The target is subunit F of the ATP synthase from Tissierellales.

Target sequence: MISFAISRNRDVLRGLRLSGIDGVFCKDKNDLKTNFLETKEKKNIGLIILTEPDFNEIEEEVTKVKIKNSLPLIVTIPGINGLEDKNFILKYIKDSIGLKI

Starting nanobody sequence: EVQLVESGGGLVQAGGSLRLFCAASGFTVSSYSFAWLRQAPGKRREWVAYINLKGKAYYADSVRDRFTISRDNAKNTVSLQMNSLKPEDTAIYFCAAARNHPGLLGGPDHPGWHWGQGTQVTVSS

Predicted starting complex, target first:
């Protein structure tokens, strides 16, 4: 299973891609919703990554999916403008997912 | 240190009502999102209700219009009011809390969630 990012923020997607996490750029809220609903159906994706601002835009759709399904896992990360350290994003995700493992 | 203790479970007849409480210690409830989940015998644990940091509540279709999740910041508790109970609602009910962390929506097995030990609700016909 792989991780996949869905965001309106190109810088976040770029940082995640440099850390080996693929994603899709969304131009607006409708694009966010469409890509989320499509991505949640993909069997090879076990983790969807959203920035907190992107999650807030489609929170209802995301929460409805989570109430019905245990997979995929969905994590939120801070919307970080101008993030220069690509290892920070990966560390943040690892700490959030595996913090108590 | 985050601790959650559920209470208010018990035996109730179908059509009755019950109110569950989740007492939080080691943190303030206003800094956390909360969920109620349940696990019936032989079934997977399922989300029942979720309340976000802004106080917006979400419900599974099976309990919508019958259950209400609420947060009481002054008492540092979260509650689940359960009305029009059915035998299908019989389960162990868990309170769960997570910070506004990337792991908040990762489901019941996600390590970013803190769990209580659960309280039994039994609805007899």
């Amino acid at each position: 299973m792989i991780s996949f990012a869905i965001s309106r923020n190109r810088d976040v997607l770029r940082g995640l891609r440099l850390s080996g996490i693929d994603g899709v750029f969304c131009k607006d809220k409708n694009d966010l919703k469409t890509n989320f609903l499509e991505t949640k159906e993909k069997k090879n994706i076990g983790l969807i990554i959203l920035t907190e601002p992107d999650f807030n835009e489609i929170e209802e759709e995301v929460t409805k999916v989570k109430i019905k399904n245990s997979l995929p896992l969905i994590v939120t990360i801070p919307g970080i403008n101008g993030l220069e350290d690509k290892n920070f994003i990966l560390k943040y995700i690892k700490d959030s997912i595996g913090l108590k493992i | 240190e985050v601790q959650l203790v559920e209470s208010g479970g018990g035996l109730v007849q179908a059509g009755g009502s019950l109110r569950l409480f989740c007492a939080a210690s080691g943190f303030t409830v206003s800094s956390y999102s909360f969920a109620w989940l349940r696990q019936a015998p032989g079934k997977r644990r399922e989300w029942v209700a979720y309340i976000n940091l802004k106080g917006k509540a979400y419900y599974a279709d099976s309990v919508r219009d019958r259950f209400t999740i609420s947060r009481d910041n002054a008492k540092n508790t979260v509650s689940l009011q359960m009305n029009s109970l059915k035998p299908e609602d019989t389960a162990i009910y868990f309170c769960a809390a997570a910070r506004n962390h990337p792991g908040l929506l990762g489901g019941p097995d996600h390590p970013g969630w803190h769990w209580g030990q659960g309280t039994q609700v039994t609805v007899s016909s």

All structures and binding effects described here, however plausible, are computed predictions rather than measurements.

## Variant 1: Y59R, H110I

The predicted binding call for Y59R with H110I, against the starting nanobody as template, is no real change. Binder position 59 only grazes target I67, whether tyrosine or arginine. In a shifted pose, I110 rests against target S96, which histidine only brushed, to no evident benefit. The template stays.

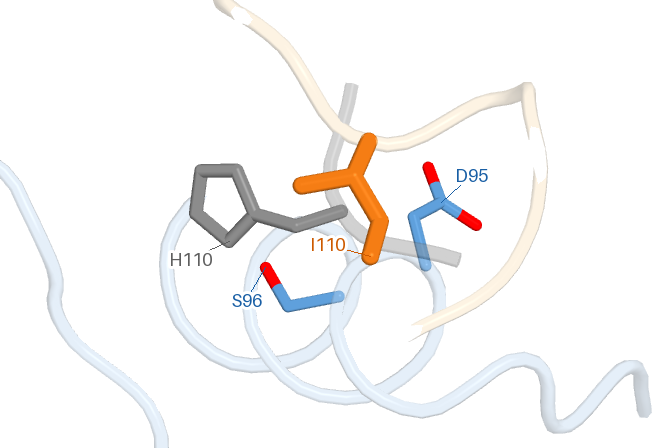
H110I near target D95 and S96, with the old binder overlaid on the new pose; old side chains are gray, new ones orange and target residues blue. These views use one predicted model apiece and draw its polar contacts as dashes; the text goes by what most predictions agree on, which may be fewer bonds.

## Variant 2: Y58H, G106Y

If the template is given Y58H and G106Y, it is expected to bind less strongly. Binder Y58, in CDR2, lies across target E59, E60 and T63, while G106, in CDR3, skims target K66 and L73. The variant cannot be placed reliably, so either the smaller ring or the added bulk could be responsible.

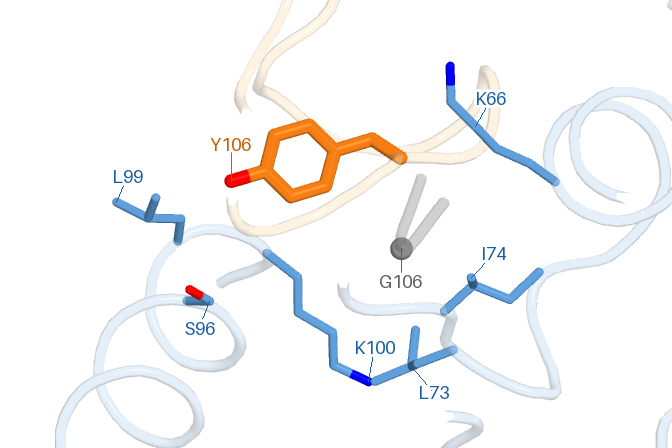
G106Y near target K66, L73 and S96.

## Variant 3: Y58M, G106F

With Y58M and G106F, modelled binding drops. No dependable pose emerges. Methionine is hydrophobic but lacks the flat ring that tyrosine lays on the target helix, a possible cost that cannot be separated from the phenylalanine's effect.

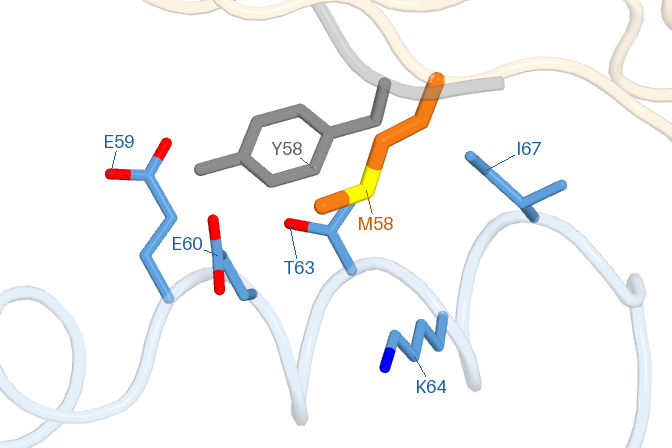
Y58M near target E59, E60 and T63.

## Variant 4: Y58V, P102L, P111N

The Y58V, P102L, P111N variant is predicted to bind less strongly, and its placement is uncertain. In the template, P102 hardly reaches target T76 and P111 has no stable contact. Valine may cover too little of the helix, and removing two prolines may loosen CDR3.

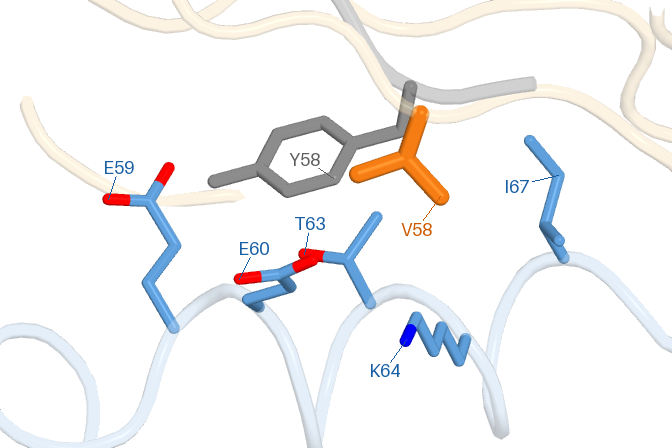
Y58V beside target E59, E60 and T63.

## Variant 5: Y58I, N100D, G106N

In the Y58I, N100D, G106N variant, predicted recognition of the target is poorer. Binder N100 hydrogen-bonds to target E52 in the template, so aspartate could bring two negative charges together. With Y58 also gone and no trustworthy pose, that remains an inference.

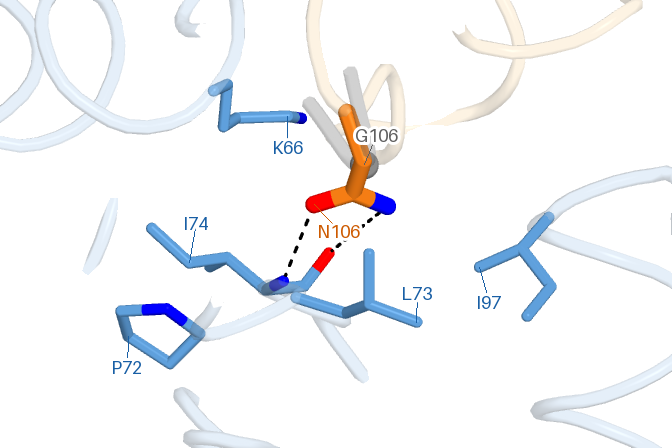
G106N near target K66, L73 and I74.

## Variant 6: P102Y, L105R

The computed call for P102Y with L105R is essentially unchanged binding. The pose shifts: R105 forms a salt bridge with target E52 and leans on T76, while Y102 grazes target Y92. Binder K56 pairs with target E60, and binder L104 engages target T63 and K66. These added contacts do not explain the flat result, and neither mutation is kept.

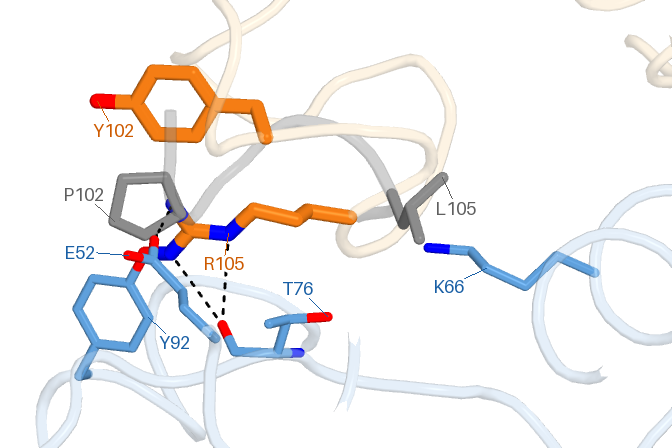
L105R and P102Y with target E52, K66, T76 and Y92, the old binder overlaid on the new pose.

## Variant 7: Y50N, P102D

Given Y50N and P102D, the binder is expected to hold the target less strongly. No clear pose is found. Asparagine probably cannot replace the ring that binder Y50 sets against target T63, and aspartate may be costly to desolvate near target T76.

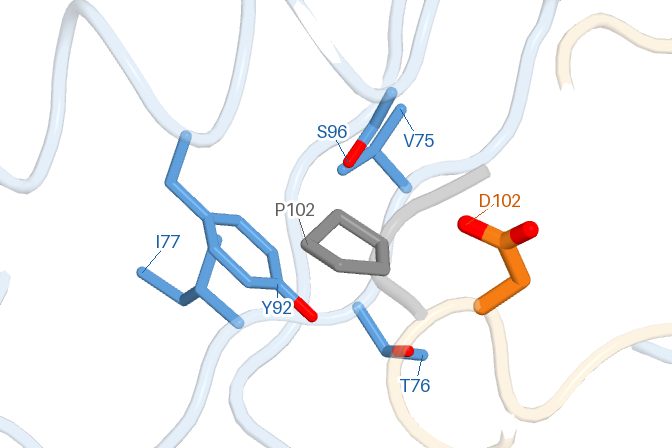
P102D near target V75, T76 and Y92.

## Variant 8: Y58R, L105V

With Y58R and L105V, predicted binding falls. Arginine might seem suited to target E59 and E60, but the variant finds no reliable pose, suggesting that charge may not substitute for the ring. Shortening L105, which lightly touches target K66 and I74, could also contribute.

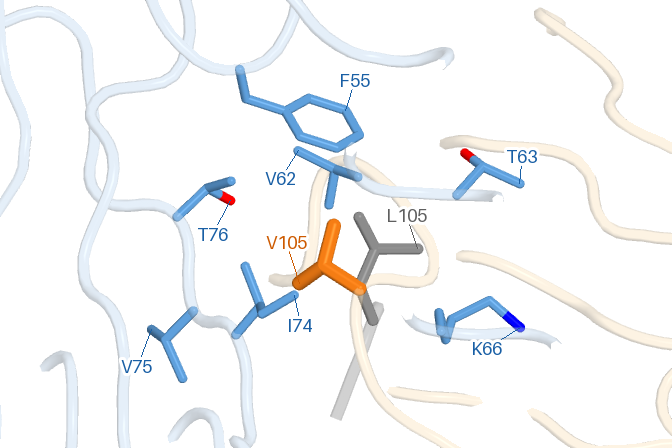
L105V among target F55, V62, K66 and I74.

## Variant 9: Y50H, Y58T, G103T

The Y50H, Y58T, G103T variant probably binds less strongly, according to the prediction. Both binder tyrosines that meet target T63 are replaced, and a branched residue succeeds the glycine near target V75. The pose is too uncertain to apportion the loss.

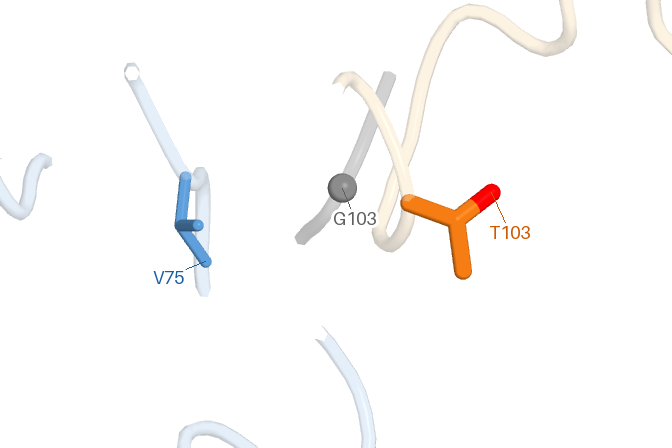
G103T near target V75.

## Variant 10: Y50H, N52H

In the Y50H, N52H variant, modelled recognition is poorer, with no settled pose. The mutations put at risk Y50's contact with target T63 and N52's hydrogen bond to target E59. Binder Y58 is untouched, so keeping it is evidently not enough.

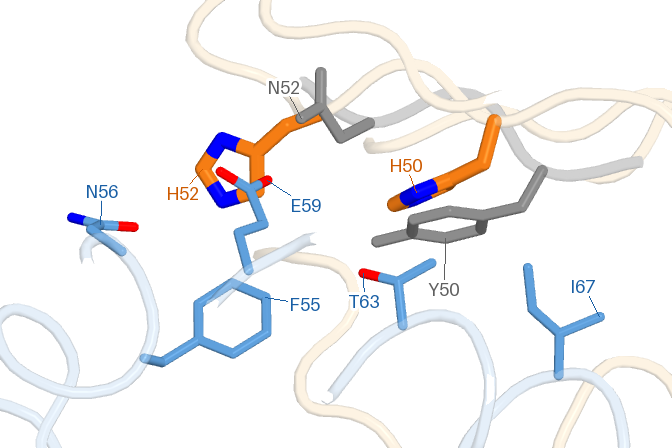
Y50H and N52H near target F55, E59 and T63.

## Variant 11: Y58V, L105H

The predicted call for Y58V with L105H is a loss of binding. Valine removes the ring from the target helix, and histidine brings polarity near target I74. Like every variant lacking Y58, this one cannot be placed with confidence, although Y58 is never mutated alone.

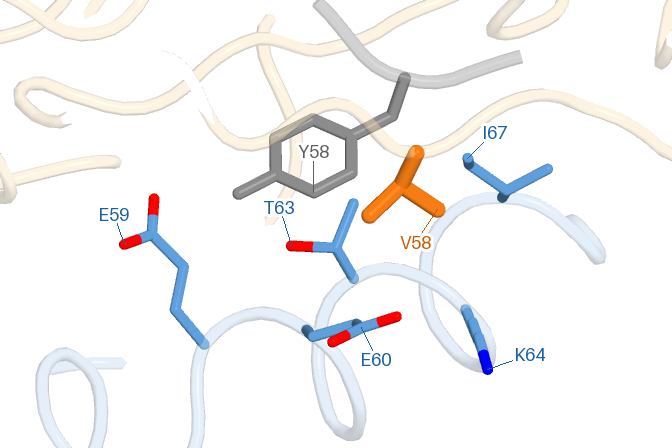
Y58V with target E59, E60, T63 and K64.

## Variant 12: H101D, P102S, G106L

If the template takes H101D, P102S and G106L, it is expected to bind more strongly. In a shifted pose, L106 meets target I97, a hydrophobic contact unavailable to glycine. D101 lies against target F55, though close to the like charge of target E59, and S102 only grazes target T76.

Elsewhere, binder K54 and K56 form salt bridges with target E59 and E60 respectively, and binder L104 settles on target T63. The gain may come from this broader reseating. All three mutations enter the template.

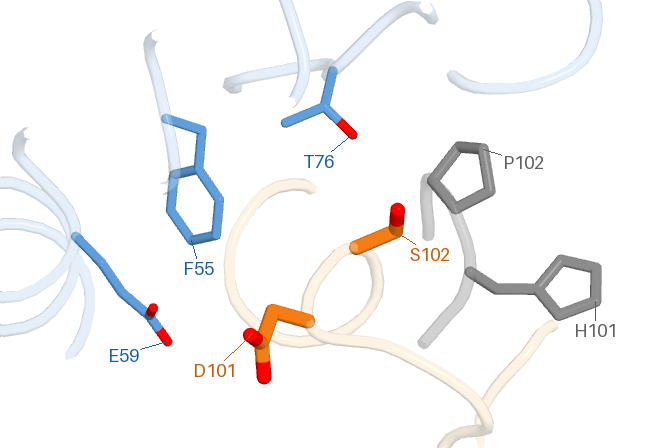
H101D and P102S with target F55, E59 and T76, the old binder overlaid on the new pose.

## Variant 13: L104F, P108S

With L104F and P108S, modelled binding rises. F104 keeps leucine's contacts with target T63 and K66 and extends to I67, as suits a broad ring on a helix face. Position 108 has no stable contact before or after, though it could influence loop shape.

Binder E46 and W47 gain contacts with target N69, and W47 with target K66. Meanwhile binder D61 loses a salt bridge to target K68, L105 a backbone bond to target I74, and L106 its contact with target I97. Both mutations are carried forward.

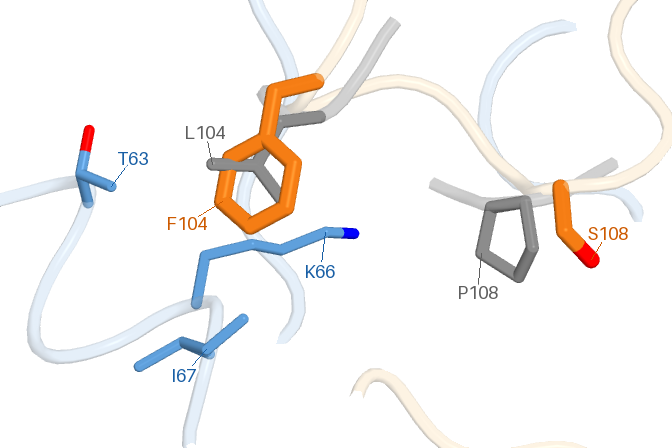
L104F and P108S with target T63, K66 and I67, the old binder overlaid on the new pose.

## Variant 14: D101R, S102G

The D101R, S102G variant is predicted to bind less strongly. Arginine removes the like charge beside target E59 and rests on target N56. However, S102 now hydrogen-bonds to target E52 and fits against F55 and T76, which glycine cannot reproduce. The pose shifts, and binder Y50 replaces N52 as a hydrogen-bond partner of target E59. Losing the serine may outweigh any electrostatic relief.

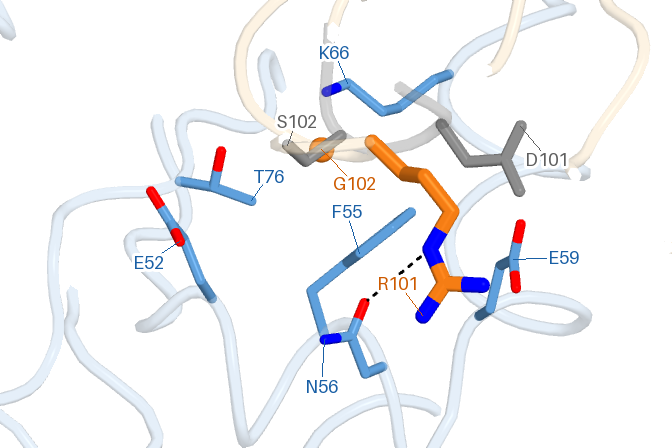
S102G and D101R near target E52, F55, N56 and E59.

## Variant 15: G107S, G112A

In the G107S, G112A variant, predicted recognition is better. S107 retains the backbone hydrogen bond to target S96 and adds contact with target I97; position 112 still has no steady partner. The backbones of binder F104 and L106 gain hydrogen bonds to target K66, although some packing elsewhere is lost. Replacing glycines may steady the loop, and both mutations join the template.

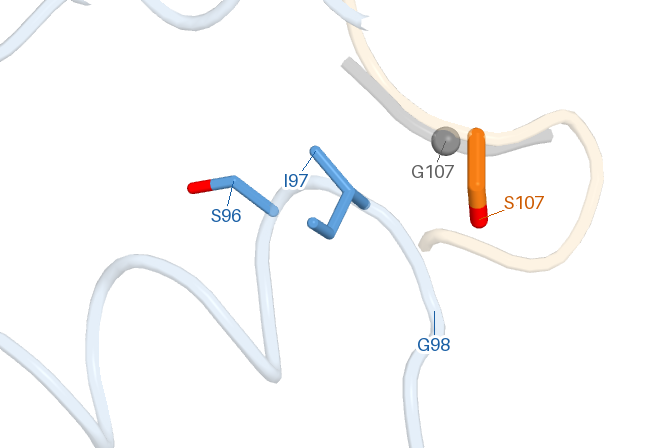
G107S near target S96, I97 and G98.

## Variant 16: D101H, F104L, L106G

The computed call for D101H, F104L and L106G is a large loss of binding. All three restore starting residues. The pose shifts, H101 and G106 make no lasting contact, and L104 sits on target V75 and S96, away from the helix that phenylalanine covered. Binder L105 also loses target F55 and V62, suggesting that these loop residues position one another.

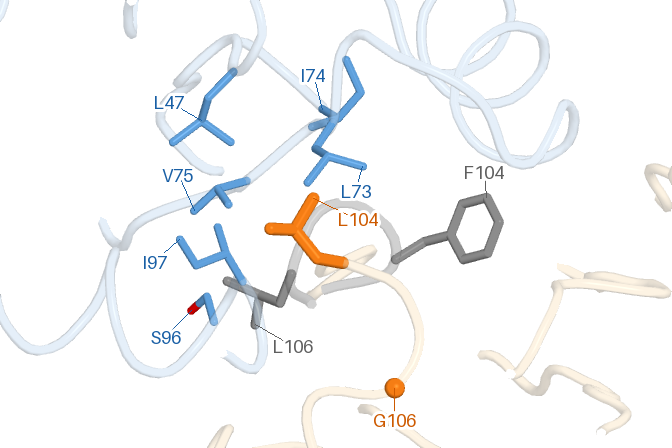
F104L and L106G with target V75, S96 and I97, the old binder overlaid on the new pose.

## Variant 17: F104S, H110Q

Given F104S and H110Q, the binder is expected to bind far less strongly. Small, polar serine gives up the ring's hold on target T63, K66 and I67. The pose shifts, and binder L105 again leaves target F55 and V62. Position 110 only skims the target with either residue, making F104S the likelier cause.

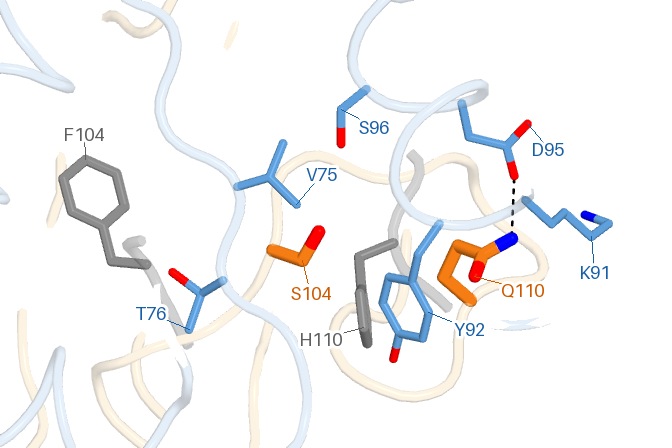
F104S and H110Q with target V75, T76, D95 and S96, the old binder overlaid on the new pose.

## Variant 18: D101N, S102R, F104M

With D101N, S102R and F104M, modelled binding drops sharply. N101 hydrogen-bonds to target E59 and R102 forms a salt bridge with target E52, both attractive on paper. Yet M104 loses target T63, and binder residues 104 to 106 lose their backbone hydrogen bonds to target K66. Better charge matching apparently cannot repay the disturbed loop fit.

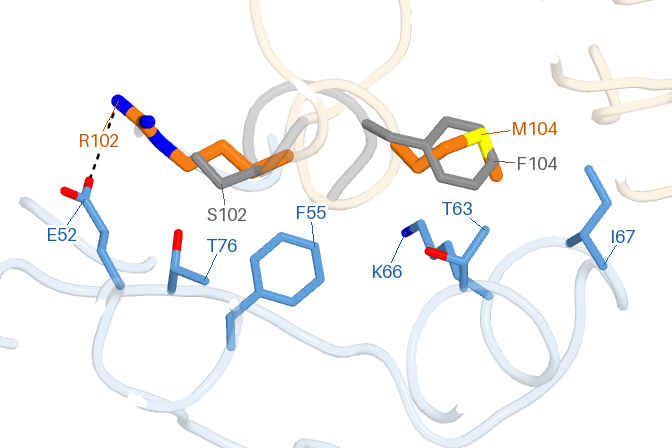
S102R and F104M near target E52, F55, K66 and I67.

## Variant 19: G55D, A57T

The G55D, A57T variant is predicted to bind more strongly. Neither CDR2 position touches the target steadily, before or after, so direct contacts do not explain the gain. Salt bridges return between binder K54 and target E59 and between binder D61 and target K68, perhaps through a change in loop conformation. Both mutations are kept.

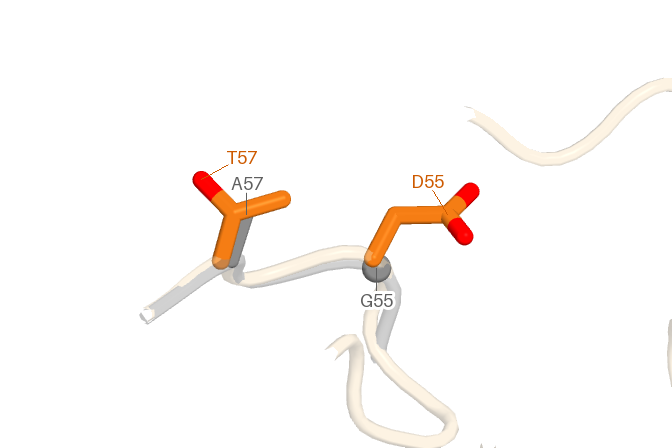
G55D and A57T, with no target residue close enough to draw.

## The resulting design

Variant 19 is the best overall, carrying G55D, A57T, H101D, P102S, L104F, G106L, G107S, P108S and G112A. It is predicted to bind far better than the starting nanobody, with moderate confidence in the modelled interface.

Final sequence: EVQLVESGGGLVQAGGSLRLFCAASGFTVSSYSFAWLRQAPGKRREWVAYINLKDKTYYADSVRDRFTISRDNAKNTVSLQMNSLKPEDTAIYFCAAARNDSGFLLSSDHPAWHWGQGTQVTVSS

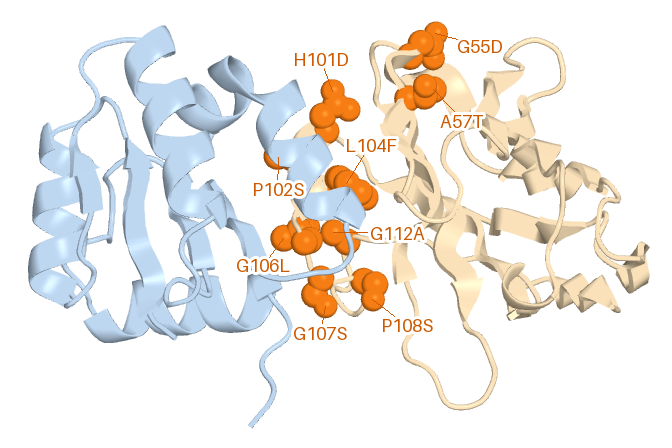
The final complex, with the target pale blue, the binder pale orange and side chains that differ from the start as orange spheres.

## What this target wants

The predictions favor aromatic cover for the target helix around T63, supplied by binder Y50, Y58 and F104, with W47 reaching target K66 and N69. Polar partners surround this patch: binder N52 and K54 for target E59, K56 for target E60, and D61 for target K68.

In CDR3, they favor a small hydrogen-bonding residue at 102 facing target E52, and leucine at 105 against target F55, V62 and I74. The backbone of binder residues 104 to 106 bonds to target K66, while L106 and S107 reach target S96 and I97.

They disfavor variants that replace the aromatic residues at 50, 58 or 104, or that improve charge pairing at the expense of loop fit. Because every variant combines mutations, these preferences for individual positions remain inferences.